# Nanobody substitutions at the Piso0_005737 interface

A helical arginine, flanked in sequence by a phenylalanine, stood out in this site on Piso0_005737, a protein from Pichia sorbitophila. The binder was a nanobody, numbered here sequentially along its chain. All structures and binding effects were computed, and only experiments could confirm them.

Target sequence: MILTCRSLDPQYVMRNETQVKSLEIDEVTWQAIITASLRKLYGIFGEASHFDLVQVFNNDPRLQAIIRIHYADESKFINSLMAYTFKLNRFTGGDIEASSHVKVIEILPD

Starting nanobody: QVQLVESGGGLVQAGDSLRLSCAASGLTSDILVMGWFRQAPGREREFVASIVLIVDRTYGTDSVKGRFAISRDNAKNTMYLQMNSLKPEDTAVYYCAADDIDNTSSDWDYWGQGTQVTVSS

Backbone model:
């Protein structure tokens, strides 16, 4: 799966463009976001789901990640990520109050 | 249900260290993050530091980076803020806070009553 983090508040992004463009999501933060999405929808059962964080992108492209999951878990991850809305600074710290969600860009066979 | 109680504040001199404690009760698996905020007289409350409970990851604001360290003792349900090299501008009421995984508002869900830290020159 190829994932991206997107803001749900375009007016906030426009008012804070410089600060938003400097945001980075590292490997540990992606781990936390994906785990929180699984826990929110499926509880402890979802939180135990295995995934490998293969690569993180913060420059070109920005705020993207590649994860590897078991093919049988595809719907579980899609549903969890689609259902989860959050304030990004709860994961990254700081004062940037960006309502955010994770969008699945692409699902690769391997 | 969630209750947060701060302690460890006091009057110290510039350059001193102080450790704040936040005793938490009623924590659930739905708590994403715990953290410290501070408010000086006549100023807005500001973020100081946080710990993301899922991954034990910490953050600190730029003005305290390298001087303050947040940590947690899971066995005691207690969060700490170790404050080193204190400056007069660190003088404030320090608040412990916690937030649910699904909170989308600007305000965190749970707050303590605060503890006063005063740093004299």
């Amino acid at each position: 799966m190829i994932l991206t983090c997107r803001s749900l508040d375009p007016q906030y992004v426009m008012r804070n463009e410089t600060q938003v463009k400097s945001l980075e999501i590292d490997e540990v933060t992606w781990q936390a976001i994906i785990t929180a999405s699984l826990r929110k929808l499926y509880g402890i059962f979802g939180e135990a789901s295995h995934f490998d964080l293969v690569q993180v992108f913060n420059n070109d492209p920005r705020l993207q990640a590649i994860i590897r999951i078991h093919y049988a878990d595809e719907s579980k991850f899609i549903n969890s990520l689609m259902a989860y809305t959050f304030k990004l600074n709860r994961f990254t710290g700081g004062d940037i109050e960006a309502s955010s969600h994770v969008k699945v860009i692409e699902i690769l066979p391997d | 249900q969630v209750q947060l109680v701060e302690s460890g504040g006091g009057l110290v001199q510039a350059g001193d260290s102080l450790r704040l404690s936040c005793a938490a009760s009623g924590l659930t698996s739905d708590i994403l993050v715990m953290g410290w905020f501070r408010q000086a007289p006549g100023r807005e409350r500001e973020f100081v530091a946080s710990i993301v409970l899922i991954v034990d990851r910490t953050y600190g604001t730029d003005s305290v980076k390298g001087r303050f360290a947040i940590s947690r003792d899971n066995a005691k349900n207690t969060m700490y803020l170790q404050m080193n090299s204190l400056k007069p501008e660190d003088t404030a009421v320090y608040y412990c806070a916690a937030d649910d995984i699904d909170n989308t508002s600007s305000d965190w869900d749970y707050w303590g009553q605060g503890t006063q830290v005063t740093v004299s020159s």

Initially, the nanobody's CDR3 gathered around that arginine, target R90, while CDR1 and CDR2 met target F91. CDR2 also lay along the target helix carrying V28, A32 and A36. Each variant was made from, and compared with, the best design so far. All substitutions were in the nanobody.

## CDR2 and the target helix

The variant combining L32→N, I54→K and W108→Y was predicted to bind much worse, and no reliable complex emerged. Nanobody L32 had rested on target F91, I54 on T35, A36 and R39, and W108 on R90. Polar groups at the first two sites plausibly disrupted packing, with the lysine also facing a positive arginine.

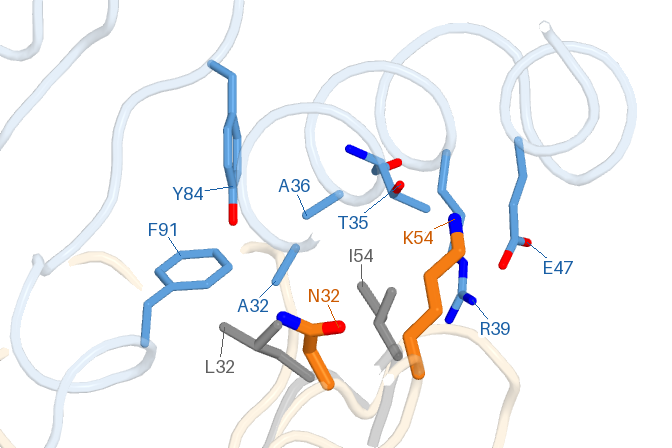
I54→K and L32→N, overlaid on the earlier pose near target A36, R39 and F91, with old side chains gray, new ones orange and target residues blue. These views use one predicted model apiece and draw its polar contacts as dashes; the text goes by what most predictions agree on, which may be fewer bonds.

With I54→E, R57→E and D99→E, predicted binding was again much worse. The binding mode was unresolved, but R57 had formed a salt bridge with target D26, and D99 with target R90. Glutamate at 57 would turn attraction into repulsion.

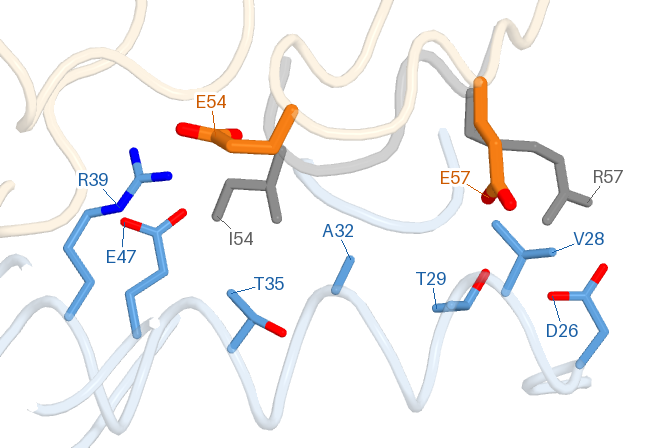
R57→E and I54→E, overlaid on the earlier pose near target D26, V28 and R39.

Y59→F alone was predicted to bind about as well as the start and was not kept. The CDR2 tyrosine had packed against target T92 and G93, whereas phenylalanine met only G93. The hydroxyl apparently added little in this design.

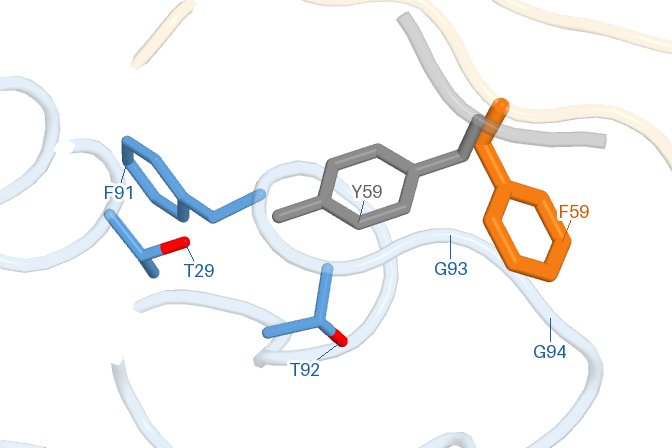
Y59→F beside target T92 and G93.

## The loops around target R39, K87 and F91

Together, L32→I, I101→L and S106→D were predicted to bind better, and all were carried forward. Nanobody I32 still met target F91. L101 kept the packing on target R39 and K40 and the backbone hydrogen bond to Y84, and also reached A36. D106 retained a backbone bond to target R90 and added a salt bridge with K87, despite lying near the negative E97. Nanobody I54 also gained target A32. Closer packing and the new charge pair may both have helped.

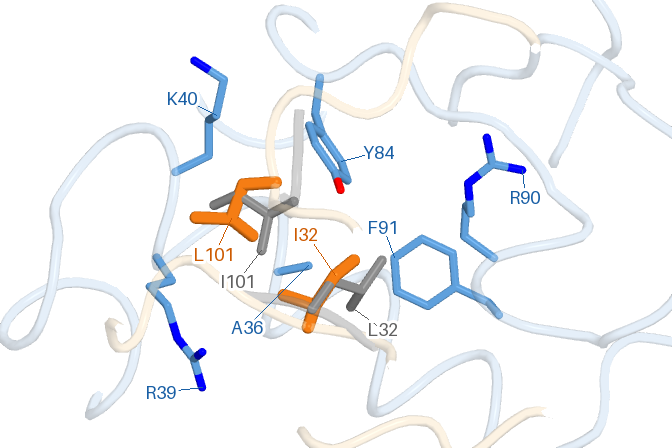
I101→L and L32→I near target A36, R39, K40 and F91.

The combination S29→I, I54→V and N103→I was predicted to bind much worse, with no dependable pose. Nanobody S29 had bonded to target R39 through its backbone, and I54 had covered A32, T35 and A36. N103 had hydrogen-bonded to target Y84 and K87. Isoleucine cannot supply side-chain hydrogen bonds, and valine would cover less of the helix.

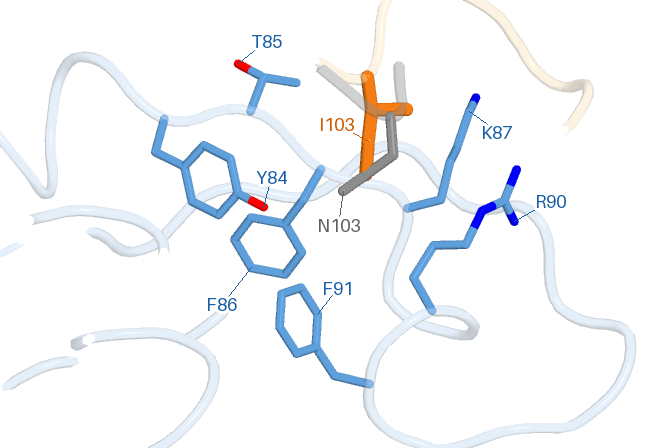
N103→I beside target Y84, F86 and K87.

I32→N, V52→P and D102→E also gave much worse predicted binding and an uncertain placement. Nanobody I32 and V52 had both packed on target F91, while D102 paired with K40. An amide suits a phenyl ring less well than a hydrocarbon does, and proline may have distorted CDR2.

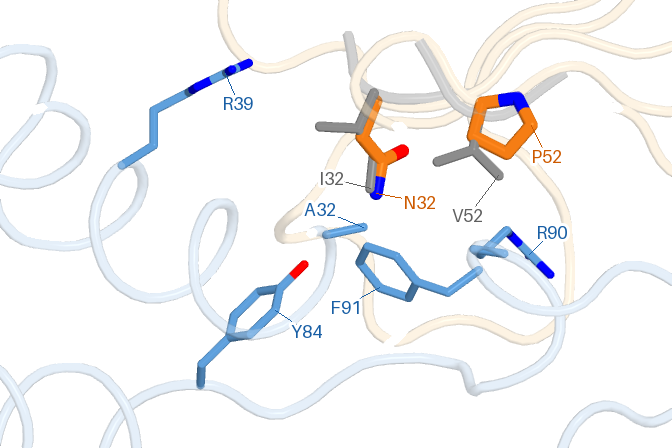
I32→N and V52→P, overlaid on the earlier pose near target F91.

## Contacts with target D26, R39 and R90

The variant with R57→Y, D106→E and W108→D was predicted to bind much worse and could not be placed reliably. Tyrosine could not replace the salt bridge to target D26, and aspartate offered no ring to lay against R90. The longer acid at 106 might also have approached target E97.

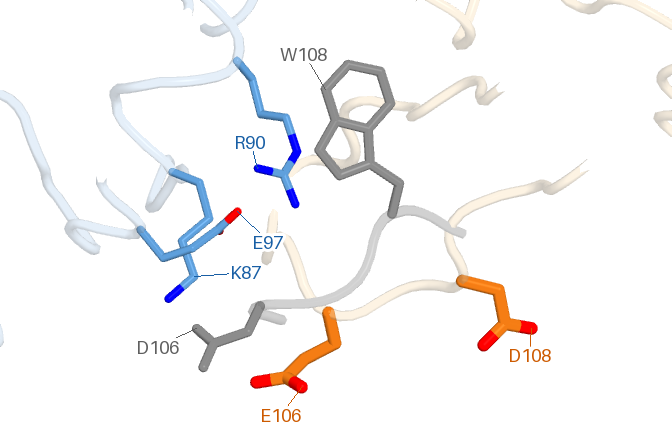
D106→E and W108→D, overlaid on the earlier pose near target K87, R90 and E97.

Predicted binding was much worse for S29→I, R57→P and D99→E, which yielded no trustworthy complex. The replaced residues had engaged target R39, D26 and R90, respectively. Proline removed the charge facing D26, while glutamate kept the charge facing R90 but may have misplaced it.

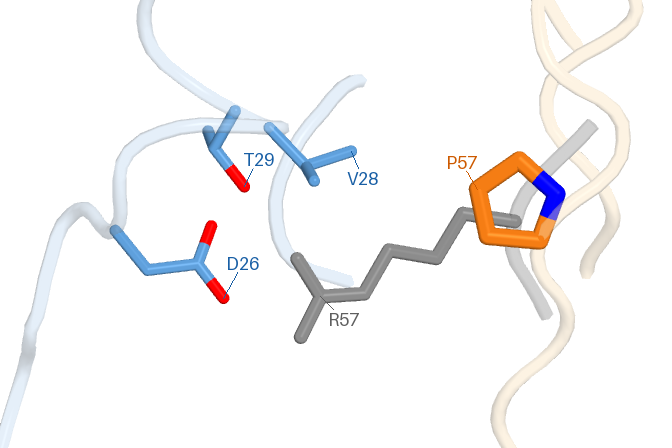
R57→P, overlaid on the earlier pose near target D26 and V28.

R57→Y, Y59→F and L101→S were likewise predicted to bind much worse, without a settled pose. Besides removing the partner of target D26, they took away the Y59 hydroxyl, and in this background Y59 hydrogen-bonded to target T29 and the F91 backbone. Serine was probably too small to cover A36, R39 and K40 as leucine had.

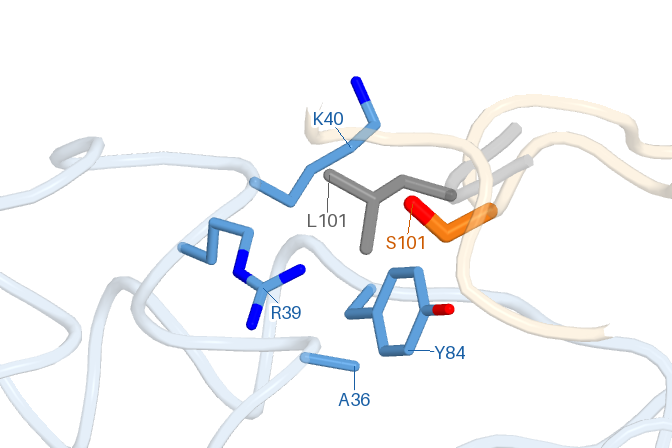
L101→S, overlaid on the earlier pose near target A36, R39 and K40.

S29→D alone was predicted to bind better and joined the best design so far. This CDR1 position made the same backbone hydrogen bond to target R39 before and after, so its contacts did not explain the gain. Longer-range attraction between the acid and the arginine was one possibility.

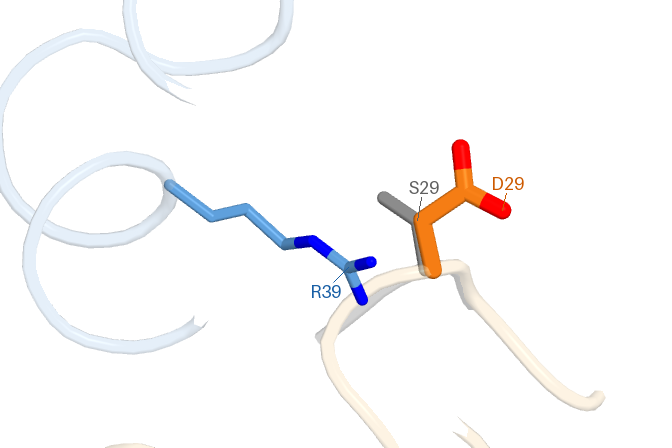
S29→D beside target R39.

## The target's R90 to G93 segment

The variant carrying I32→F, Y59→P and D107→N was predicted to bind much worse. Nanobody F32 touched target R90 as well as F91, and position 107 still only grazed R90. P59 packed on target T92 and G93 but lost the tyrosine's hydrogen bonds to T29 and the F91 backbone. Nanobody D102 also stopped packing on target K40. These losses may have outweighed the added contact.

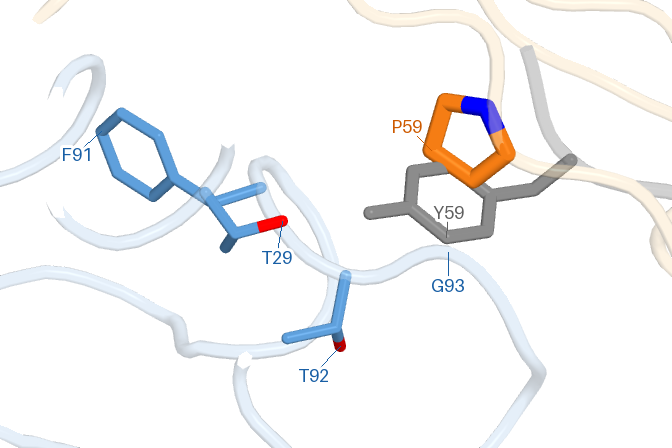
Y59→P near target T29, F91, T92 and G93.

For D99→E, N103→G and D107→L, predicted binding was much worse and the pose was undetermined. N103 and D107 only brushed the target in this background, whereas D99 paired with target R90. A displaced salt bridge or a more flexible CDR3 could have been responsible.

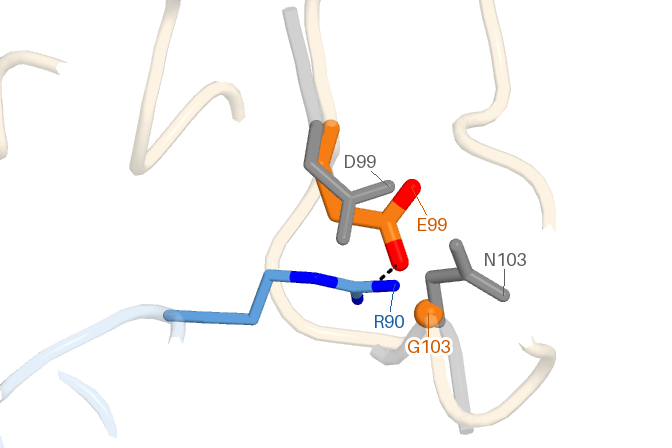
D99→E and N103→G beside target R90.

V52→T, N103→T and S105→W were predicted to bind much worse, leaving no credible pose. Threonine put a hydroxyl where V52 had met target F91, while N103 had made little contact. Tryptophan may have crowded the turn where the S105 backbone bonded to target R90.

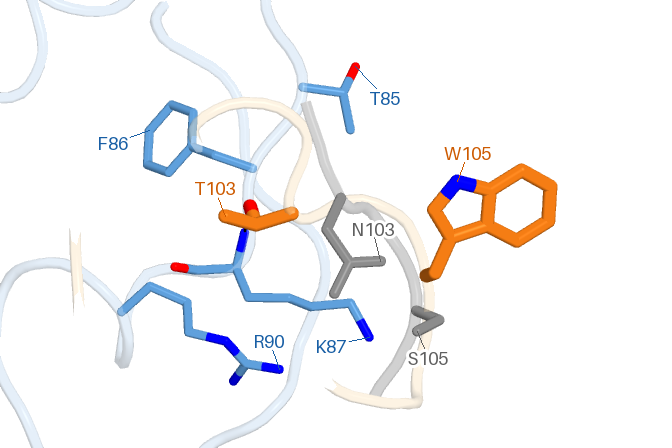
S105→W and N103→T near target K87 and R90.

Y59→H, W108→Y and D109→A were predicted to bind better and were all retained. H59 lost the bond to target T29 but hydrogen-bonded to the backbone of both F91 and T92, suggesting that the smaller polar ring suited this segment. Y108 still packed on R90, and position 109 made no lasting contact either way. Nanobody V55 gained target Q31, and D107 gained a backbone bond to R90. Meanwhile, L101 lost its bond to target Y84 and D102 its packing on K40. No single substitution could be credited.

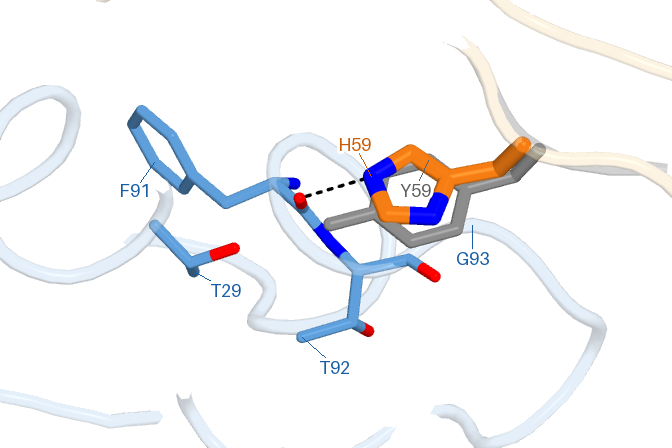
Y59→H near target T29, F91, T92 and G93.

## The CDR2 and CDR3 faces

With R57→Q, N103→Y and Y108→I, the nanobody was predicted to bind much worse and had no well-defined position. Neutral glutamine could not keep the salt bridge to target D26. Isoleucine removed the ring against R90, and tyrosine added bulk where N103 had scarcely touched that arginine.

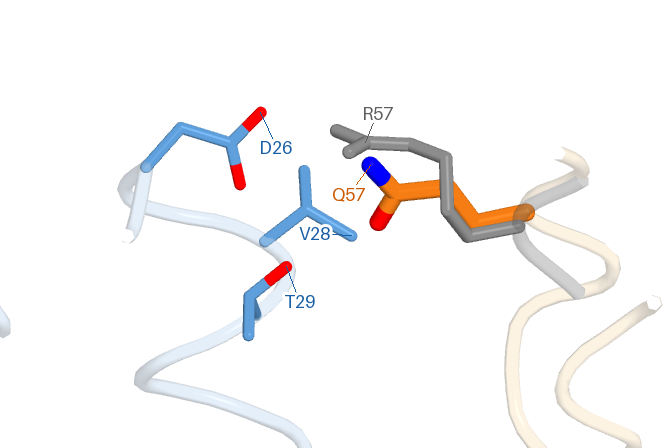
R57→Q, overlaid on the earlier pose near target D26 and V28.

V33→E, I54→F and S105→Y also produced much worse predicted binding and no reliable arrangement. Nanobody V33 had packed on target R90, and S105 had bonded to it through the backbone. The acid may have been poorly accommodated, and the new rings may have crowded R90 and the A32, T35 and A36 surface.

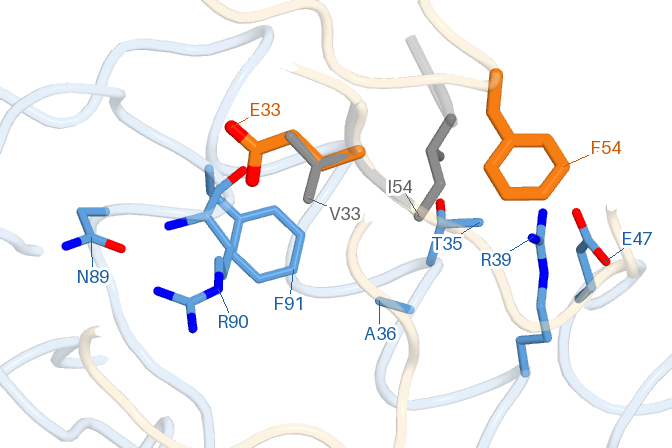
I54→F and V33→E, overlaid on the earlier pose near target T35, A36 and R90.

D99→F, L101→Y and Y108→W were predicted to bind much worse, with the complex unresolved. Phenylalanine removed the acid paired with target R90, and tyrosine added bulk where leucine had fitted against R39, K40 and Y84. Tryptophan at 108 had packed on R90 in earlier designs, making it a less likely cause.

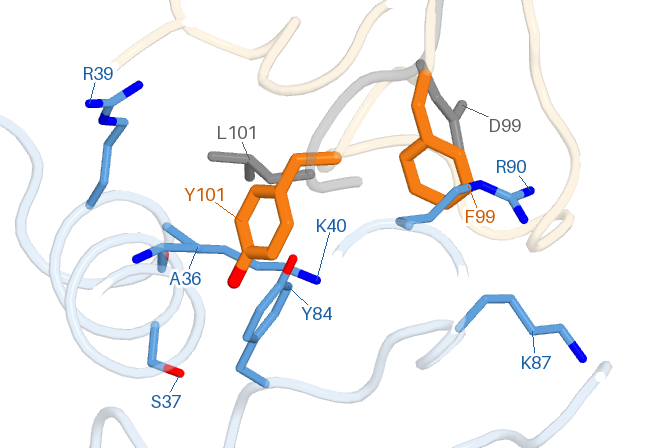
L101→Y and D99→F, overlaid on the earlier pose near target R39, K40 and R90.

## The interface as a whole

The best design carried S29→D, L32→I, Y59→H, I101→L, S106→D, W108→Y and D109→A. It was predicted to bind much better than the start, with a confidently modelled interface.

Final nanobody: QVQLVESGGGLVQAGDSLRLSCAASGLTDDIIVMGWFRQAPGREREFVASIVLIVDRTHGTDSVKGRFAISRDNAKNTMYLQMNSLKPEDTAVYYCAADDLDNTSDDYAYWGQGTQVTVSS

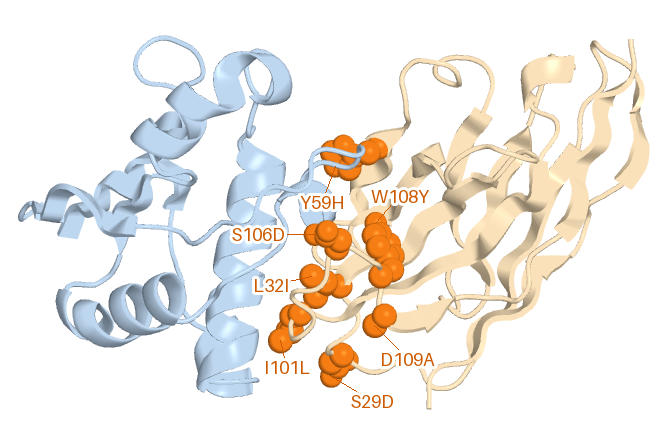
The final complex, with the target pale blue, the nanobody pale orange and the side chains that differ from the start as orange spheres.

The predictions favored surrounding target R90 with a short acid at nanobody position 99, valine at 33, an aromatic ring at 108 and backbone hydrogen bonds from 105 to 107. Aspartates at 102 and 106 paired with target K40 and K87, and aspartate was preferred to serine at 29, near R39. Arginine at 57 complemented target D26.

Moderately sized aliphatic side chains were favored at nanobody 32 and 52 against target F91, at 54 and 55 along the helix, and at 101 against R39, K40 and Y84. Histidine at 59 served the target's F91 to G93 segment, while framework F47 packed on G93 and G94.

The predictions disfavored variants that removed R57, lengthened or replaced D99, put polar groups at 32 or 52, altered I54, or added rings at 101 or 105. These substitutions were only tested in combinations, so their individual costs remained inferences.